Client: What is the target, and where does the binder sit?

Consultant: It is bacterial ribonuclease 3, which cuts double-stranded RNA. The site spans several helices and nearby loops, including an acidic tail.

Client: The target sequence is: MTTDAADRARPAAKAPKSGKQSGYNKSDLERLEKASKLLGYTFKDYGPLRHALTHSSAKSAKHPSNERMEFLGDAVLGLIVSEMLFREYPDFPEGELTRVKSVAVSRAVLADRIREMGFAELMYLGKGVRREGGARLPTSILANLYEALLCALYEEGGLEEARRFVENDLGPVIKSITSHQFQQNYKSALQHLVQSRSERAPMYKVISEVGPDHQKEFHVVVSVDGVTFGPGVGRNKKEAEQRAAKAALTELLKEFDKEDDDDEILEVPVPEDDFDDE

The starting binder, a 92-residue minibinder, is: MSEKERLKRKYRRKYRKLLNEEKDLDQRIEEQWEKIDRERRRRGDDDDEELDREQAVYYLLIKRYNRAVDELVEAIIEFDREMERLEREERR

Predicted starting complex, target first:
Amino acid sequence: MTTDAADRARPAAKAPKSGKQSGYNKSDLERLEKASKLLGYTFKDYGPLRHALTHSSAKSAKHPSNERMEFLGDAVLGLIVSEMLFREYPDFPEGELTRVKSVAVSRAVLADRIREMGFAELMYLGKGVRREGGARLPTSILANLYEALLCALYEEGGLEEARRFVENDLGPVIKSITSHQFQQNYKSALQHLVQSRSERAPMYKVISEVGPDHQKEFHVVVSVDGVTFGPGVGRNKKEAEQRAAKAALTELLKEFDKEDDDDEILEVPVPEDDFDDE
Amino acid sequence: MSEKERLKRKYRRKYRKLLNEEKDLDQRIEEQWEKIDRERRRRGDDDDEELDREQAVYYLLIKRYNRAVDELVEAIIEFDREMERLEREERR
């Protein structure tokens, strides 16, 4: 306990401010400041960030490559994504959590995120590798960069800063993956379809709940202008409602098609081989 | 054919294509997952370029599916706006 207090008593000419860094040239500072901004974290020491951005082709005695950082970053990433899924999707069985996680932390996703955020252009690369350009680097290099950056953030800012970054970056990706499983846009689509054509909004009704508590099924129907569509079946009301809405939308859009003439005339160019629009 | 009828035909064709695309992608997504899941069980956590490619395909299919559904929603909204505009123009 007393050793912690004694370290603060040491006189210095000037206490360094957070984010100030010595030993980097102007070009390095611009790159590192940009990377820090993209991470949303102000590094007190750019060393870990510089390390994370250094590919093995550009390693030196002064600047080691990021290979060991990806080892730790992988574990931190897995923990955070598992926490997000466990807490946000309490109704998902383990198999579904595993399915979503495997995609969310896949190399393809991590590389895509690196490209989208603009980190690829900030890597320190050897001459041969540099000619390829940052965004065109192999998926494995970019995916490893994600993990190394996360490691740098974790080592400097702790788990809370790593969590903040991953939640902000991969939260939308996870939602995109789960939106397919929940078919989340169909209630909205159905509402828009009927909004200007009917006096009444779609009405959803749970018609049964069956099965054991850990595998309960909700059966929902939706009524539009007195016509009942469905049932939609889901593990919760929201999922079942979306599937009921999809059933209604599909049928109503087919009827819109049938209200037209006997034969539909194609007015757009027909692609030469691969379309089923006949 | 009236301008309203032409508009209806345009969007009817668009709805049909998007609904067919969504259905095809939904089936392909499930087939792709079964393939990935089977390979993962057989190999474990191996560092495998083929598994990486299969997961990339899976994620691409997911993005295409979500885009197709989003485009369907947008088409429904666009149709209503265009129809309302035509009705307003007919009244002067």

Consultant: All structures and effects here are computed, with predicted complexes judged at their interface; nothing is measured. Each mutant is compared with the parent sequence, the best binder so far.

Client: Would changing the binder's Lys17 to His and Asp47 to Glu be a gain or a loss?

Consultant: Neither, by prediction. Position 17, in the first helix, has no steady target contact either way. In the loop, Glu47 keeps the negative charge and the salt bridge to target Arg107. The parent sequence stays.

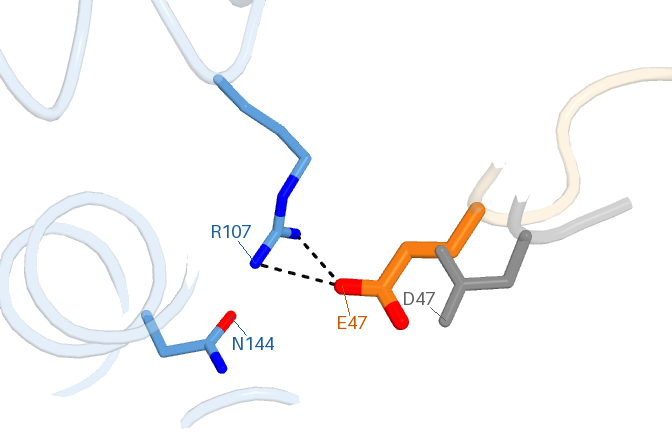
Asp47 to Glu near target Arg107 and Asn144, with the old side chain gray, the new one orange and target residues blue. Only one of the repeated predictions is pictured each time, with dashes for its possible hydrogen bonds; the description keeps to bonds found in a majority of the models.

Client: Can I order Asp47 to Trp with Gln55 to Tyr without losing binding?

Consultant: Yes, predicted binding improves. Trp47 trades the salt bridge for packing against target Arg107. In the second helix, Gln55 touches only target Ser106, whereas Tyr55 also reaches Ser102 and Val103. The rings plausibly bury more surface, though neither is tested alone. This becomes the parent sequence.

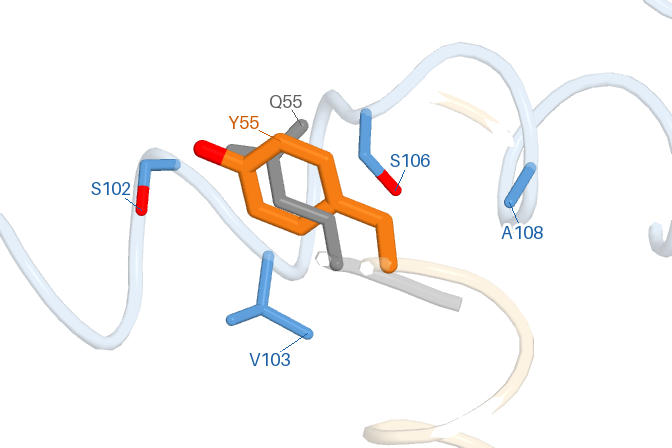
Gln55 to Tyr beside target Ser102, Val103 and Ser106.

Client: True or false: Tyr15 to Phe with Leu19 to Ile would favor binding.

Consultant: False; predicted binding is about unchanged. Both first-helix positions still rest against target Leu253, although position 15 loses target Phe256. Similar hydrophobic shapes seem tolerated here.

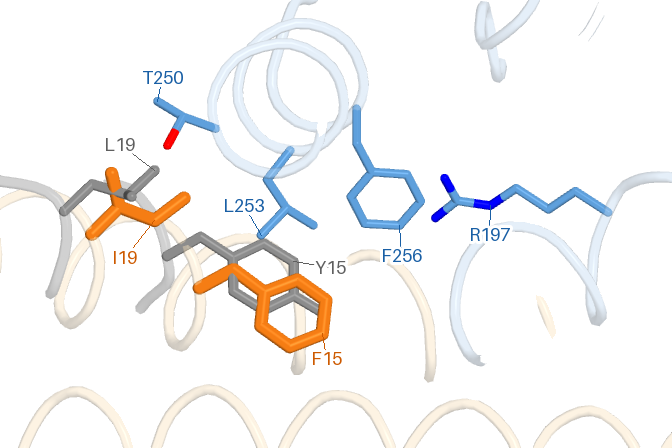
Tyr15 to Phe and Leu19 to Ile near target Leu253 and Phe256.

Client: How do Arg9 to Lys and Glu22 to Asp change binding?

Consultant: They erode it in the model. Arg9's salt bridge to target Glu264 gives way to a faint contact with Asp260. Asp22 keeps the hydrogen bond to target Tyr186 but loses the salt bridge to Lys246. Both first-helix charges survive, so shorter reach may be the problem.

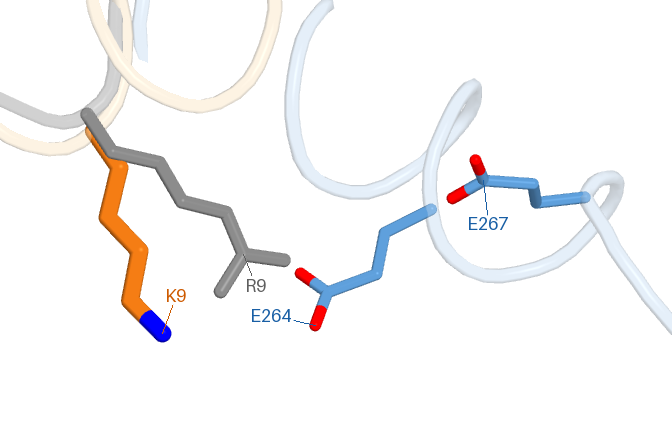
Arg9 to Lys near target Glu264 and Glu267.

Client: Is Lys63 to Asn with Phe79 to Thr a gain or a loss?

Consultant: A large predicted loss, with no reliable placement of the binder. In the parent's second helix, Lys63 grazes target Asp112, and Phe79 lies against target Arg197 and Phe256. Losing that ring or the positive charge could be responsible.

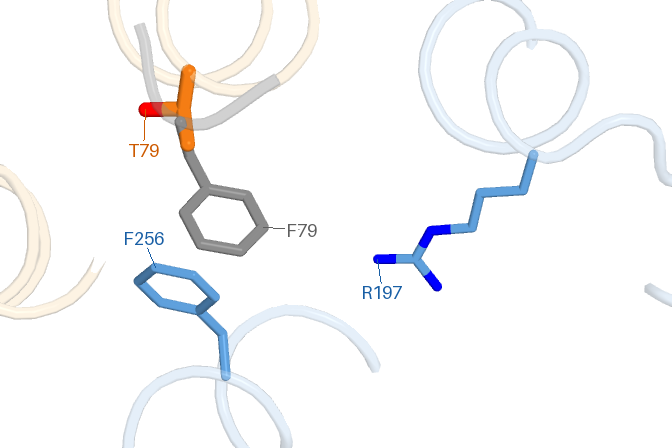
Phe79 to Thr beside target Arg197 and Phe256.

Client: Can I safely order Ile76 to Leu with Asp80 to Leu?

Consultant: No, predicted binding drops sharply. Ile76 nestles against target His192, Leu193 and Leu249, while Leu76 meets Leu253 instead. Asp80 hydrogen-bonds to target Ser196 and pairs with Arg197; Leu80 can do neither and leans on Leu193. Added hydrophobicity apparently cannot replace the original fit.

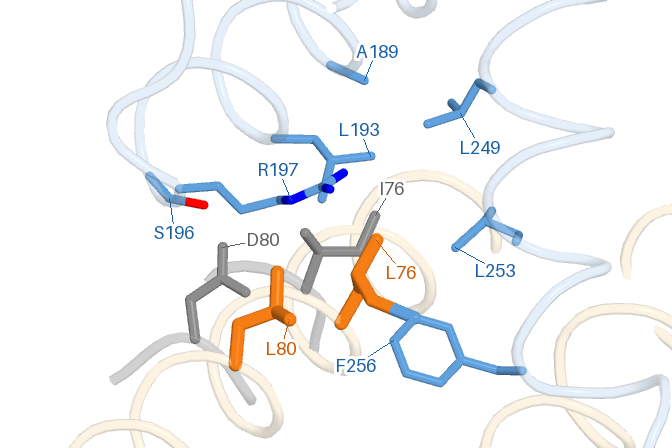
Ile76 to Leu and Asp80 to Leu near target Leu193, Ser196, Arg197 and Leu253.

Client: True or false: Lys63 to Glu with Asp70 to Ala would favor binding.

Consultant: False; the prediction strongly disfavors it and finds no dependable binding arrangement. Glu63 would put a negative charge near target Asp112, and Ala70 cannot make Asp70's hydrogen bond to target Asn185. Either could contribute.

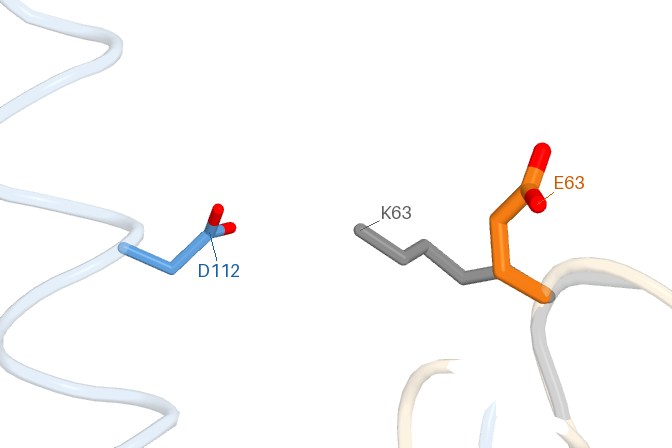
Lys63 to Glu near target Asp112, with the mutant laid onto the parent's pose.

Client: What do Arg13 to Met and Asp80 to Trp do to binding?

Consultant: They greatly weaken predicted binding. Position 13 has no steady contact before or after. Trp80 lies against target Leu193 and Arg197 without Asp80's hydrogen bond or salt bridge, and the binder moves. Together with the Leu80 mutant, this suggests the spot suits a small acid.

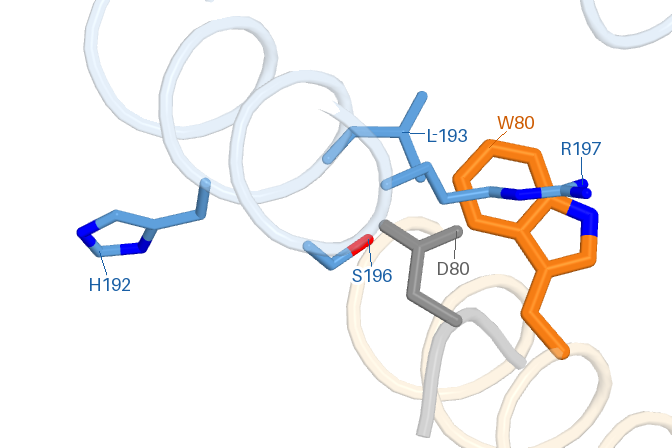
Asp80 to Trp among target His192, Leu193, Ser196 and Arg197.

Client: Would Glu22 to Ile, with Trp47 back to Asp, be a gain or a loss?

Consultant: Neither one, in the model. Ile22 only brushes Glu22's partners, target Tyr186 and Lys246, but binder Tyr65 and Asp26 respectively bond to them, perhaps compensating. Asp47 regains its salt bridge to target Arg107. The parent sequence keeps Glu22 and Trp47.

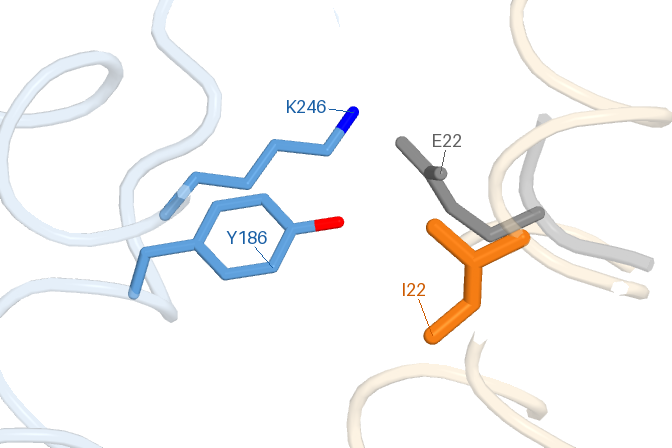
Glu22 to Ile beside target Tyr186 and Lys246.

Client: Can I order Glu3 to Lys with Lys63 to Ser without worry?

Consultant: No, binding is expected to fall steeply. Position 3 makes no steady contact either way. Ser63 touches target Val173 instead of Asp112, and the binder repositions, with Asp26 and Ile29 losing target His180. Every Lys63 replacement so far fares badly, so its charge may matter more than its slight contact suggests, though each has a companion substitution.

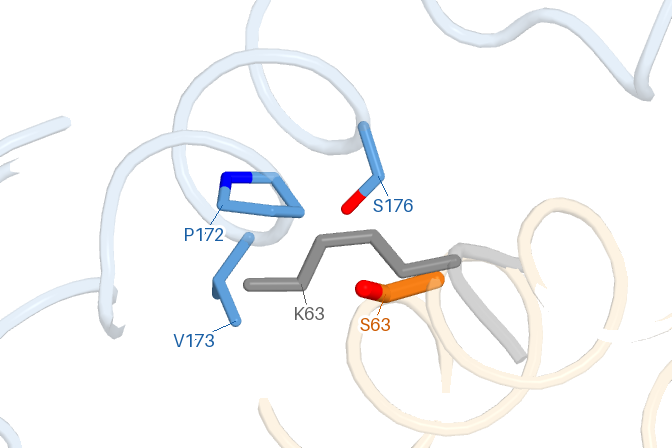
Lys63 to Ser near target Pro172, Val173 and Ser176, with the old binder laid onto the new pose.

Client: True or false: Arg16 to Met with Glu22 to Leu would favor binding.

Consultant: True, as predicted. Met16 gives up a salt bridge to target Asp257 and lies against Lys254, while binder Arg9 takes up Asp257 with a salt bridge and a backbone hydrogen bond. Leu22 drops Glu22's polar bonds and just skims target Tyr186. Binder Asp70 also loses its bond to target Asn185. The benefit may come from rearranged contacts along the tail, but neither substitution is isolated. This is the new parent sequence.

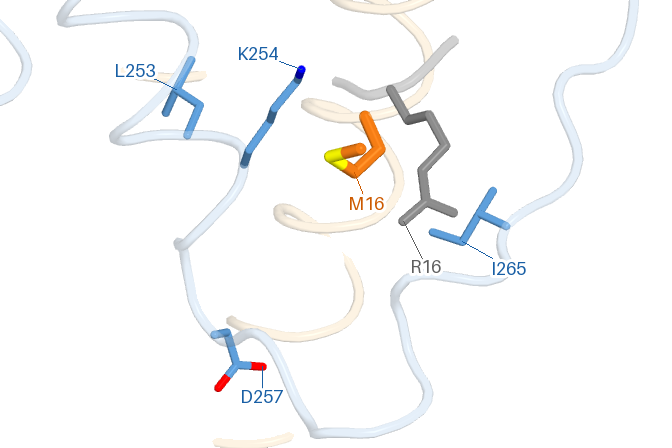
Arg16 to Met near target Leu253, Lys254 and Asp257.

Client: How do Arg13 to Lys and Tyr15 to Leu affect binding?

Consultant: They erode it badly in the prediction. Position 13 still lacks a steady partner. Leu15 keeps target Leu253 but loses Phe256, and the binder slides, breaking Arg9's bonds to target Asp257. Phe15 also loses Phe256 with little cost, so that contact alone cannot explain this.

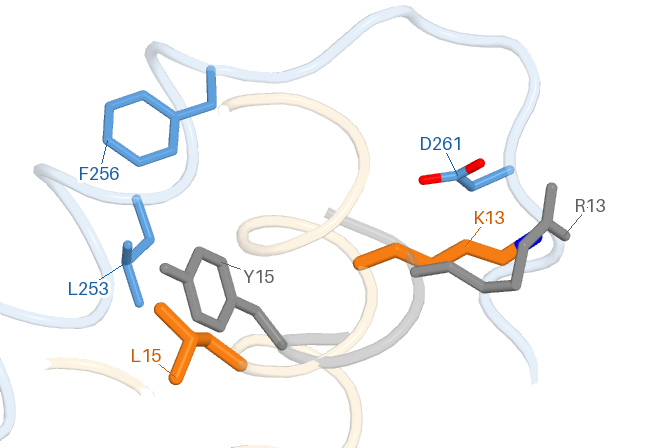
Tyr15 to Leu and Arg13 to Lys, with target Leu253, Phe256 and Asp261.

Client: Gain or loss for Asn20 to Arg with Lys23 to Ile?

Consultant: A heavy modelled loss. Asn20 only grazes target Glu267, and Lys23 has no steady contact. Arg20 now pairs with target Asp257 and Ile23 meets Leu249, but the binder settles differently and its Lys8 loses target Phe256 and Asp257. The new contacts may compete with the old.

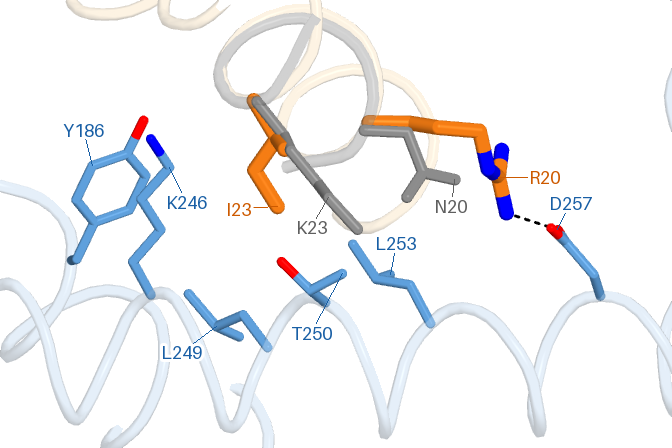
Asn20 to Arg and Lys23 to Ile near target Leu249 and Asp257, with the old binder laid onto the new pose.

Client: Can I order Arg12 to His with Glu30 to Arg and keep binding?

Consultant: No, predicted binding drops a long way. Arg12 hydrogen-bonds to the target backbone at Lys254 and Phe256 and forms a salt bridge with Asp262; the shorter, mostly neutral His12 only touches Asp257. Arg30 loses Glu30's salt bridge to target Arg99 and may repel it. The binder also shifts.

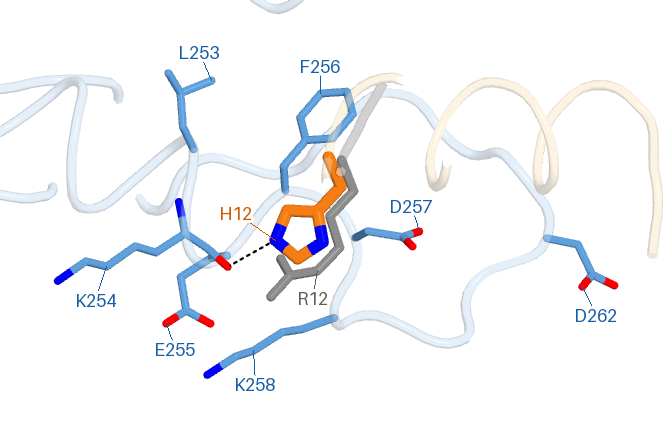
Arg12 to His beside target Lys254, Phe256, Asp257 and Asp262.

Client: True or false: Tyr11 to Phe with Lys23 to Ile would favor binding.

Consultant: False; it is strongly disfavored in the model. Tyr11 lightly touches target Phe256, whereas Phe11 meets Ser196 in a displaced binder. Ile23 again finds target Leu249, and binder Lys8 again loses Phe256 and Asp257. A hydrophobic position 23 may pull the helix out of place, though it is never tested alone.

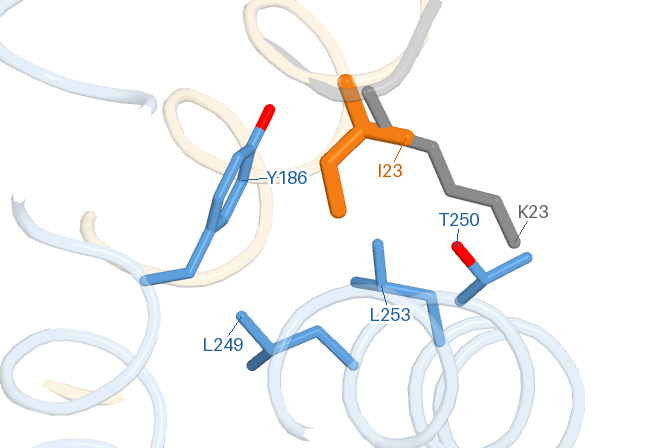
Lys23 to Ile near target Leu249, Thr250 and Leu253, with the old binder laid onto the new pose.

Client: What does Tyr11 to Phe with Arg13 to Lys do to binding?

Consultant: It greatly reduces predicted binding. Phe11 loses the faint contact with target Phe256, and position 13 has no steady one either way. Yet the binder moves, and Lys8 and Arg9 release target Asp257. The substituted residues' own contacts do not explain so large an effect.

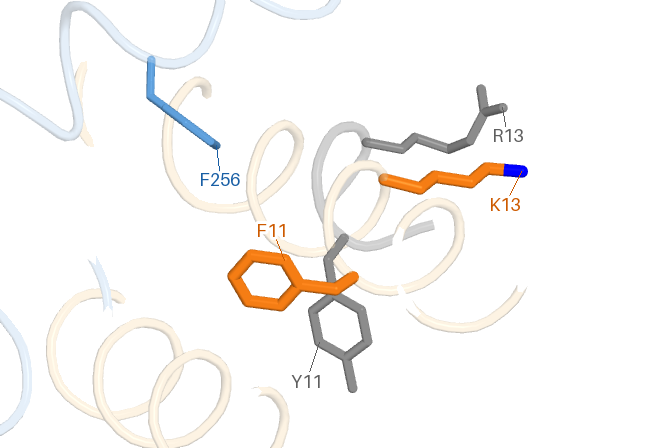
Tyr11 to Phe and Arg13 to Lys, with target Phe256.

Client: Which design comes out best?

Consultant: The one combining Arg16 to Met, Glu22 to Leu, Asp47 to Trp and Gln55 to Tyr, whose predicted binding is far better than the start's: MSEKERLKRKYRRKYMKLLNELKDLDQRIEEQWEKIDRERRRRGDDWDEELDREYAVYYLLIKRYNRAVDELVEAIIEFDREMERLEREERR

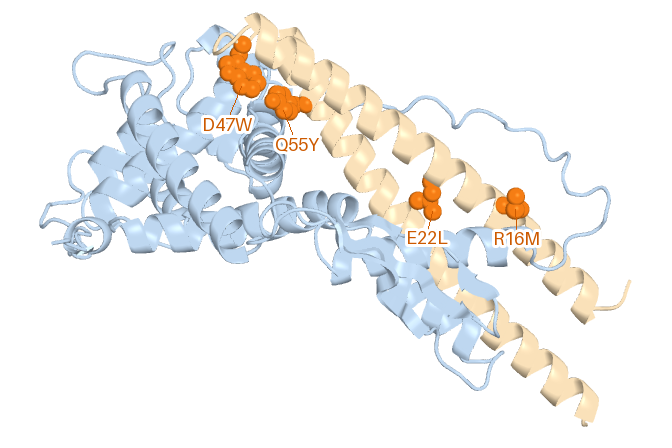
The whole final complex, with the target pale blue, the binder pale orange and the changed side chains as orange spheres.

Client: So what does this target want from a binder?

Consultant: The predictions favor hydrophobic packing framed by matched charges. Binder Tyr15, Leu19, Ile76 and Phe79 cover the target's Leu193, Leu253 and Phe256, with an aromatic apparently preferred at 15. Tyr55, Tyr58 and Tyr59 cover the region around target Val103 and Val109, while Ile29, Ile62 and Tyr65 surround target His180. Arginines at binder positions 9 and 12 suit the acidic tail, and binder Glu30 and Asp80 suit target Arg99 and Arg197. Positions 16 and 22 accept hydrophobic side chains, and 47 accepts an acid or Trp.

The predictions argue against replacing Lys63, making 23 or 80 hydrophobic, and assuming that mild changes at 11 or 13 are harmless. Because the substitutions come in pairs, these single-position preferences remain inferences.